Side-chain requirements of an antibody interface on PatD

The antibody Fv studied here covered a mostly helical surface of the heterocyst frequency control protein PatD from Neosynechococcus sphagnicola, where charged side chains lay beside tyrosines and small nonpolar residues. All structures and binding effects were computed rather than measured, and may be mistaken.

Target sequence: MIPRCQQHYQTLERRLATLASLPPPDGQPPRSEHHSQAWLAEIREIQQFFRDQILCLPLDTLAISPQVQSYQTEIQKQLQLLAMDATFLQAARQPATQQQRQTQFRDRLATLNRYCRAILEMLSPES

Starting design: VH: QVQLQESGPGLVKPSETLSLTCTVSGYSITSFYLWNWIRQPFGKGLEWMGYIDNDGDTYFNPSLKNRVTISRDTSKNQFSLKLSSVTAADTAVYYCARMRYAGYFDYWGQGTTVTVSS VL: DIQMTQSPSSLSASVGDRVTITCRASQDHTLGLNWYQQKPGKAPKLLIYYASNLQSGVPSRFSGSGSGTDYTFTISSLQPEDIATYFCQQSSFTTTTFGGGTKLEIK

Structure prediction before any mutation:
């Protein structure tokens, strides 16, 4: 159970890192829409993976279960906000707004990655 | 053994910028974890100021956000604090500390006293 | 912001006494509290993380408990070397805050 949970959070971390490495959508309509749709599609896939593969794992008997569950609730919220960030970035037309939205999107990805690392740390044997 | 050591001027004039450096030995600041600055006025509680993480991303205490900058020099394994527009209220002992991703501080520097005075 | 109310602010006790210090968070959170010991002129030292986990090398007379908003820290039998100021600390998803501290003296 714990090794499966660790493997899933490592997968989530890798998918978030891949998403962070994609070129950000710009405000140009024709070709830029494909990049934004790819981001939205990947974010939806990540949300589905989290819901279907991670949240269904039975962790209730672990001493750290309340802490892990708090992070899981927050990750789910942040993934929803990440999808909103991508939508707002796709819609932005002014350069200053585009930069602000890109920064917000990147900051949320860094935050999600930090939460994955926190859970992985809590699931690891004490050093 | 992981060790953190603060360095910088102990006296800073009002309205100037306080600048401190933390030198880390026994662990690379680019590997893992969060690299923090925390301060403590004499006889008072601890105040978290902000961190720079292993990837170079920063996050600051909102109450200090406009005055705090944290940066790093990875070739020297150092991270640094700048606090602008200081006043007497900024007189404190300044600590650098490593924070685990799970949110607790496992290694601290010995602290350095900074006095803001004319 | 989450505020931490730590009590008492100071405490005087005899060697061998059971000592209890409390922290209350202004909001319910489930990440737990961390506890630190700070001796005069020294940096804080981690004793307990996530409310009840004893850091390696810390004597077993130190313990912690609690959940939600209310947390306690206990020294089961006070020793002379335990003279210090004790701090609680929480990390939420947005901020890190410390309690005001409890100065512990031997009577």

Each chain is numbered sequentially. Antibody residues are marked VH or VL, and unmarked residues belong to PatD. Initially, VH faced Arg114, Arg117 and Glu121, while VL lay against a patch around Tyr71 and Tyr115. Each round was compared with the working design, the best found up to that point.

The first round, VH Y51L/Y101F, was predicted to destabilize the complex greatly. VH Tyr51 in CDR-H2 had hydrogen-bonded to Arg114, and VH Tyr101 in CDR-H3 to Arg117. The replacements touched the same arginines but had no hydroxyl to offer, suggesting that nonpolar contact alone suited them poorly.

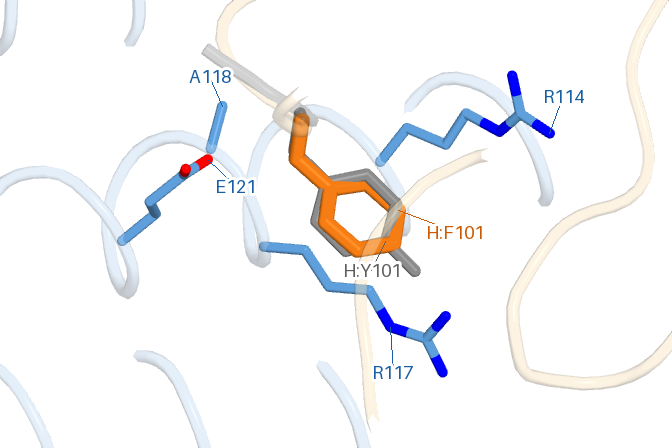
VH Y101F beside Arg114, Arg117, Ala118 and Glu121, with the old side chain gray, the new one orange and target residues blue. These views use one predicted model apiece and draw its polar contacts as dashes; the discussion ignores those that don't recur across predictions.

VH Y33R/L34V, in CDR-H1, left predicted stability about unchanged and was not kept. VH Arg33 formed a salt bridge with Glu121 and a hydrogen bond to the Ser127 backbone, but the shorter VH Val34 no longer reached Arg114. The antibody shifted and lost hydrogen bonds to Arg114 and Arg117, perhaps cancelling the gains.

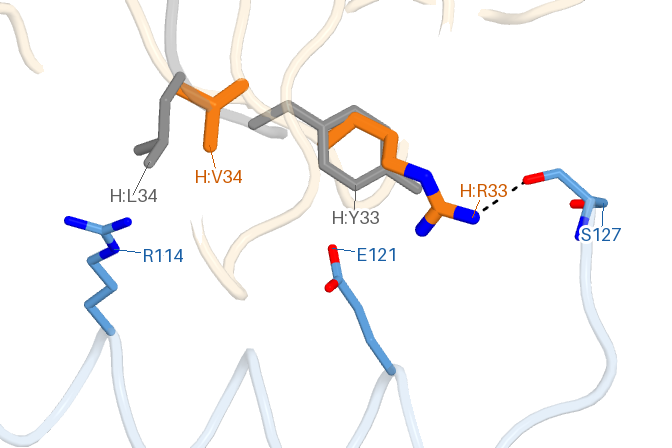
VH Y33R/L34V with Arg114, Glu121 and Ser127.

With VL L31N/Y49W/Y50D/F93W came a large predicted destabilization. Polar replacements at VL 31 and 50 gave up most of the packing against Tyr71, Gln67 and Met122, and VL Trp49 lost the hydrogen bond to Glu126. In CDR-L3, VL Phe93 had rested on Tyr71, Glu74 and Tyr115; the bulkier tryptophan lay against Gln78 as the antibody moved.

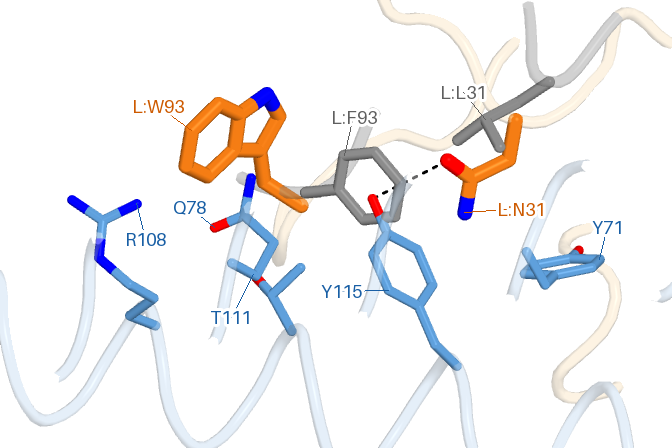
VL F93W/L31N with Tyr71, Gln78, Arg108, Thr111 and Tyr115, the old binder overlaid on the new pose.

VH N54D/A102P was predicted to destabilize the complex severely. No reliable binding arrangement emerged, so new contacts could not be assessed. VH Asn54 had hydrogen-bonded to Arg117, and the VH Ala102 backbone to Glu121. Proline lacks an amide hydrogen and constrains a loop, making it a plausible but unproven cause.

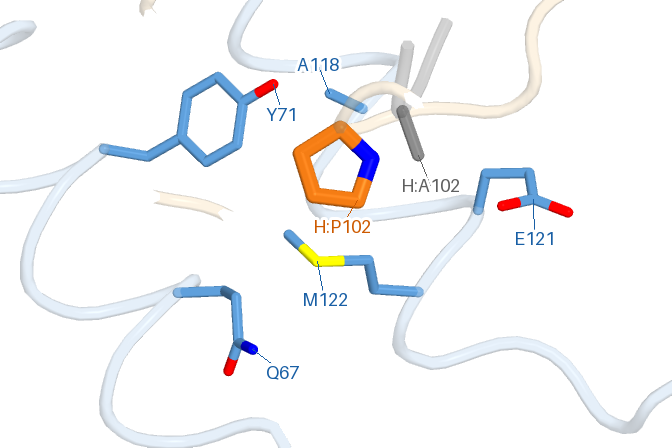
VH A102P with Gln67, Tyr71, Ala118, Glu121 and Met122.

Next, VH D57R with VL N53K was predicted to stabilize the complex, and both entered the working design. VH Asp57 had only grazed Ala110, whereas arginine packed against it and formed a salt bridge with Asp107. VL Lys53 merely brushed Met122, so the new charge pair was the likelier contributor. Nearby, VH Tyr59 replaced VH Tyr51 in bonding to Arg114, and VH Asn54 and Asp55 released Arg117.

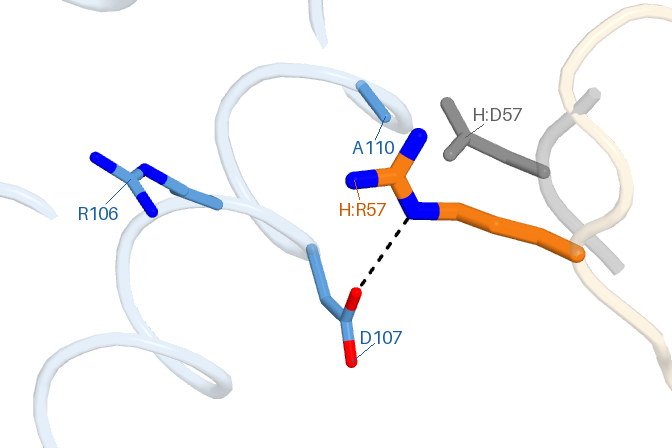
VH D57R with Arg106, Asp107 and Ala110.

Pairing VH Y59I with VL L31R made little predicted difference, and neither was retained. VL Arg31 preserved the leucine's packing on Tyr71 and added a hydrogen bond. This may have offset the loss of the VH Tyr59 bond to Arg114 and of CDR-H3 backbone bonds to Glu121.

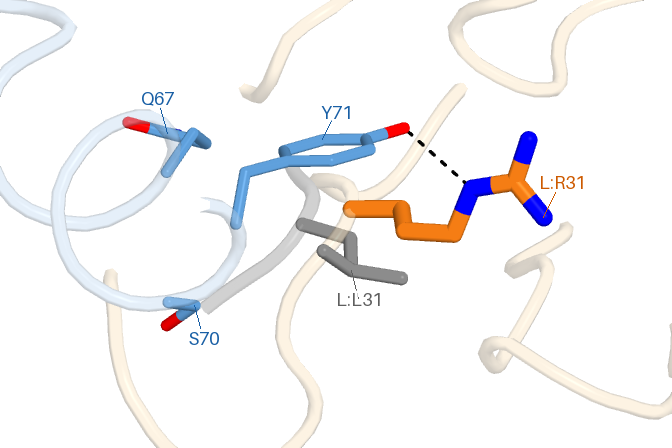
VL L31R with Gln67, Ser70 and Tyr71.

Predicted stability rose with VH A102S and VL T30G, which were carried forward. Serine kept the alanine's backbone bond to Glu121, added another through its hydroxyl and fitted against Ala118. Glycine surrendered the threonine's hydrogen bond to Ser70, but the neighboring VL His29 backbone took up that partner. Either edit could have contributed.

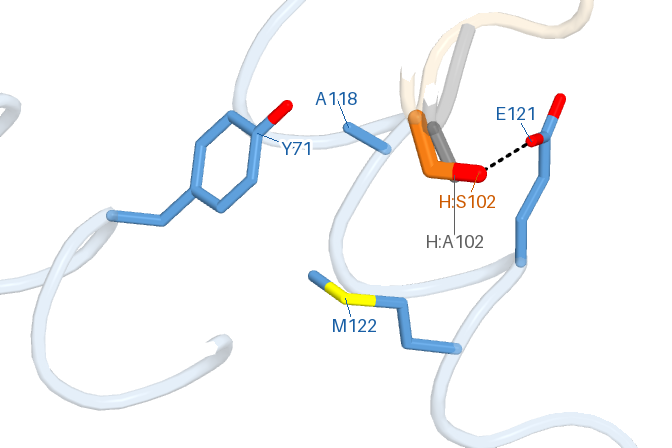
VH A102S with Tyr71, Ala118, Glu121 and Met122.

VH R100K/Y101K with VL G30L/Y49D was predicted to destabilize the complex sharply. The model found no dependable placement for the antibody. VH Arg100 had paired with Glu121, and VH Tyr101 had spanned Arg114, Arg117, Ala118 and Glu121. Exchanging that ring for a positive charge beside two arginines was probably costly, although no edit was isolated.

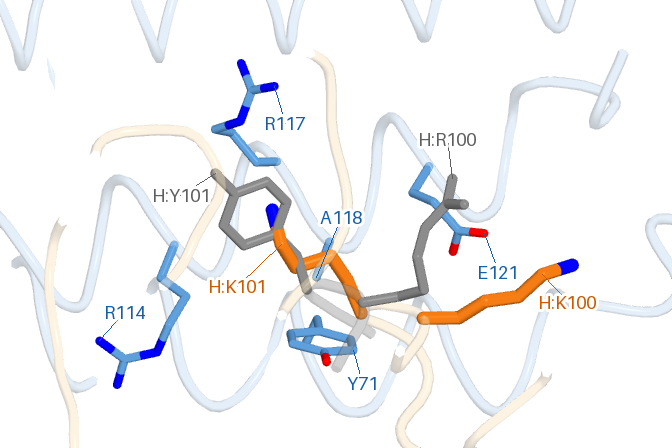
VH Y101K/R100K with Tyr71, Arg114, Arg117, Ala118 and Glu121.

For VH N54W/R100K, the prediction was again destabilization, though less extreme. Tryptophan packed against Arg117, which the asparagine had only skimmed. Lysine still touched Glu121 but lost the salt bridge, suggesting that arginine's reach and broad guanidinium group mattered beyond charge alone.

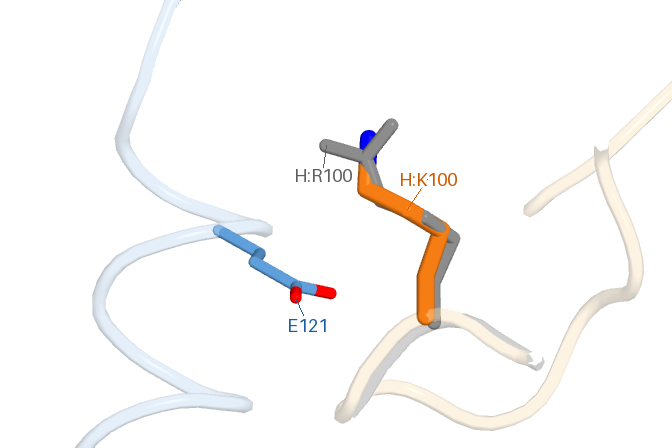
VH R100K with Glu121.

The combination of VH F32G/N54D and VL G32N/S52R was predicted to stabilize the complex and became the working design. VH Asp54 turned a marginal contact with Arg117 into a salt bridge, VH Asp53 paired with Arg114, and VL Asn32 packed against Gln67, which glycine had hardly reached. The other two edits made little or no contact. Credit could not be divided, but the tolerance of VH Asp54 strengthened the earlier suspicion of proline.

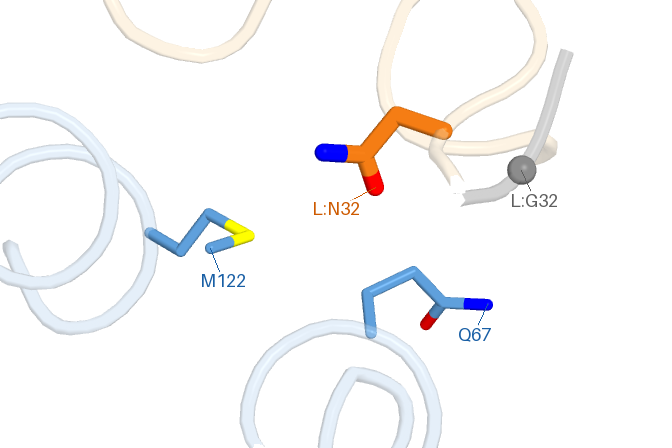
VL G32N with Gln67 and Met122.

VH Y101D with VL Y50Q lowered the predicted stability of the complex. The aspartate formed a salt bridge with Arg117 but lost the tyrosine's contacts with Arg114 and Glu121, while VL Gln50 kept Met122 and let go of Ile64. An extra charge pair apparently could not replace two broad aromatic surfaces.

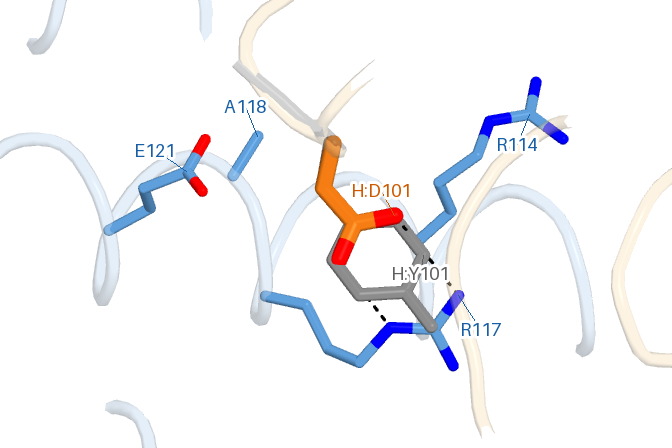
VH Y101D with Arg114, Arg117, Ala118 and Glu121.

Destabilization was also predicted for VH Y51E/R57D. The glutamate, like the tyrosine by then, scarcely met Arg114. Restoring VH Asp57 replaced the salt bridge to Asp107 with two neighboring negative charges, supporting the inference that arginine was valuable there.

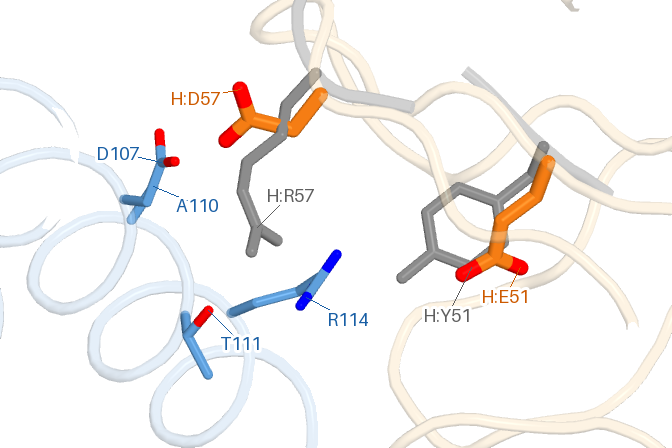
VH R57D/Y51E with Asp107, Ala110, Thr111 and Arg114.

VH S102M with VL F93Y was predicted to leave the complex far less stable. Methionine touched Ala118 and Met122 but lost the serine's hydrogen bonds to Glu121. VL Tyr93 left Tyr71 and Glu74 for Thr111, keeping Tyr115, and the antibody shifted. As with tryptophan, the site may have accommodated a larger, more polar ring poorly.

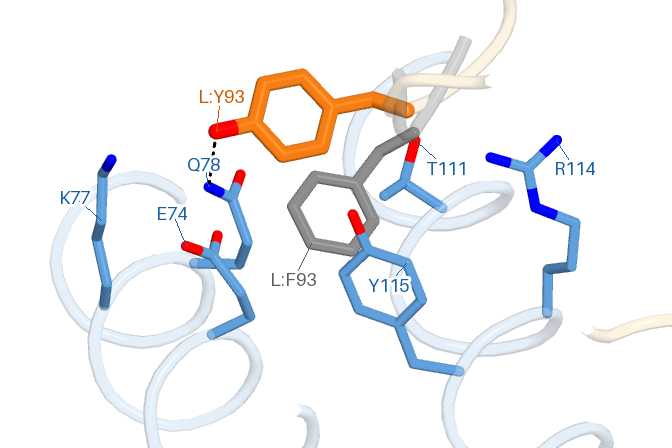
VL F93Y with Glu74, Lys77, Gln78, Thr111, Arg114 and Tyr115, the old binder overlaid on the new pose.

A strong predicted destabilization followed VH Y33I/D54S with VL G30Y/F93L. VL Leu93 retained the phenylalanine's partners, and VH Ile33 gave up only a faint contact. However, VH Ser54 lost the salt bridge to Arg117, that between VH Asp53 and Arg114 also disappeared, and VL Tyr30 traded a backbone bond to Ser70 for packing on Pro66. These polar losses offered the likeliest explanation.

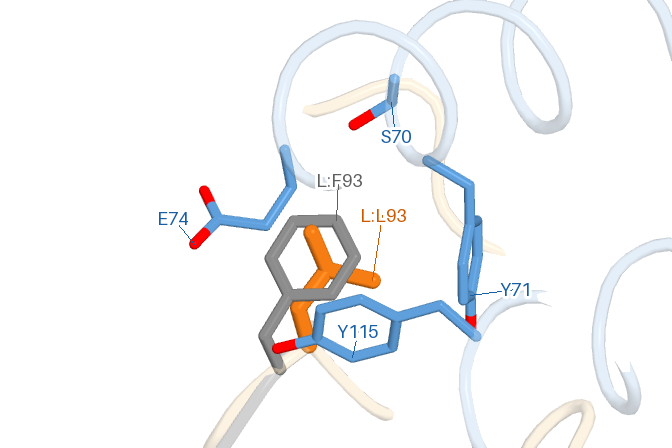
VL F93L with Ser70, Tyr71, Glu74 and Tyr115.

VL G30E/N32W was predicted neither to stabilize nor to destabilize the complex appreciably, and was set aside. Tryptophan extended the asparagine's contact with Gln67 to Ile64 and Met122, but VL Tyr50 lost Ile64 and the glutamate lost the glycine's bond to Ser70, so the gains and losses may have balanced.

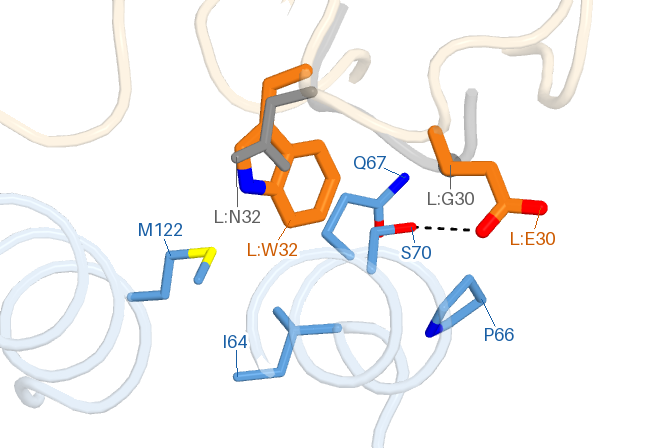
VL N32W/G30E with Ile64, Pro66, Gln67, Ser70 and Met122.

The best design overall carried VH F32G/N54D/D57R/A102S and VL T30G/G32N/S52R/N53K. Its interface was modelled with confidence, and its complex was predicted to be far more stable than the starting one.

Final design: VH: QVQLQESGPGLVKPSETLSLTCTVSGYSITSGYLWNWIRQPFGKGLEWMGYIDDDGRTYFNPSLKNRVTISRDTSKNQFSLKLSSVTAADTAVYYCARMRYSGYFDYWGQGTTVTVSS VL: DIQMTQSPSSLSASVGDRVTITCRASQDHGLNLNWYQQKPGKAPKLLIYYARKLQSGVPSRFSGSGSGTDYTFTISSLQPEDIATYFCQQSSFTTTTFGGGTKLEIK

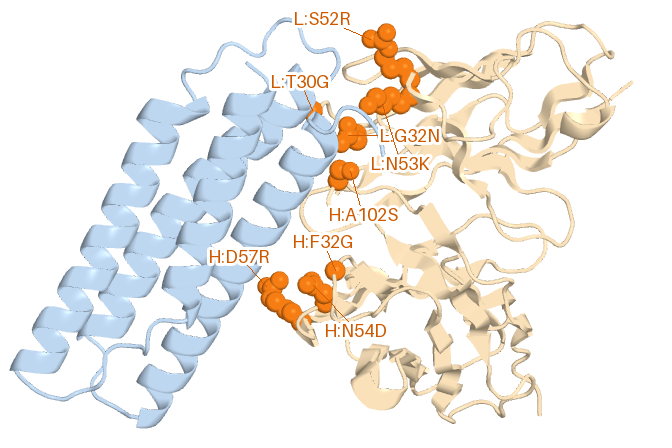
The final complex, with PatD pale blue, the antibody pale orange and side chains that differ from the start as orange spheres.

The predictions favored matching the target's charges individually: aspartates at VH 53 and 54 for Arg114 and Arg117, and arginines at VH 57 and 100 for Asp107 and Glu121. At the center, they favored tyrosine at VH 101, combining broad packing with hydrogen bonding, and a small hydroxyl-bearing residue at VH 102. On the other side, the preferred arrangement placed VL Phe93 against Tyr71, Glu74 and Tyr115, VL Tyr50 against Ile64 and Met122, VL Asn32 against Gln67, and the CDR-L1 backbone near Ser70.

Although edits were always tested in combination, the predictions argued against a negative charge facing Asp107, lysine at VH 100, replacing VH Tyr101 or VL Tyr50, proline or methionine at VH 102, and larger rings at VL 93. Added contacts brought little predicted benefit when existing ones were given up in exchange.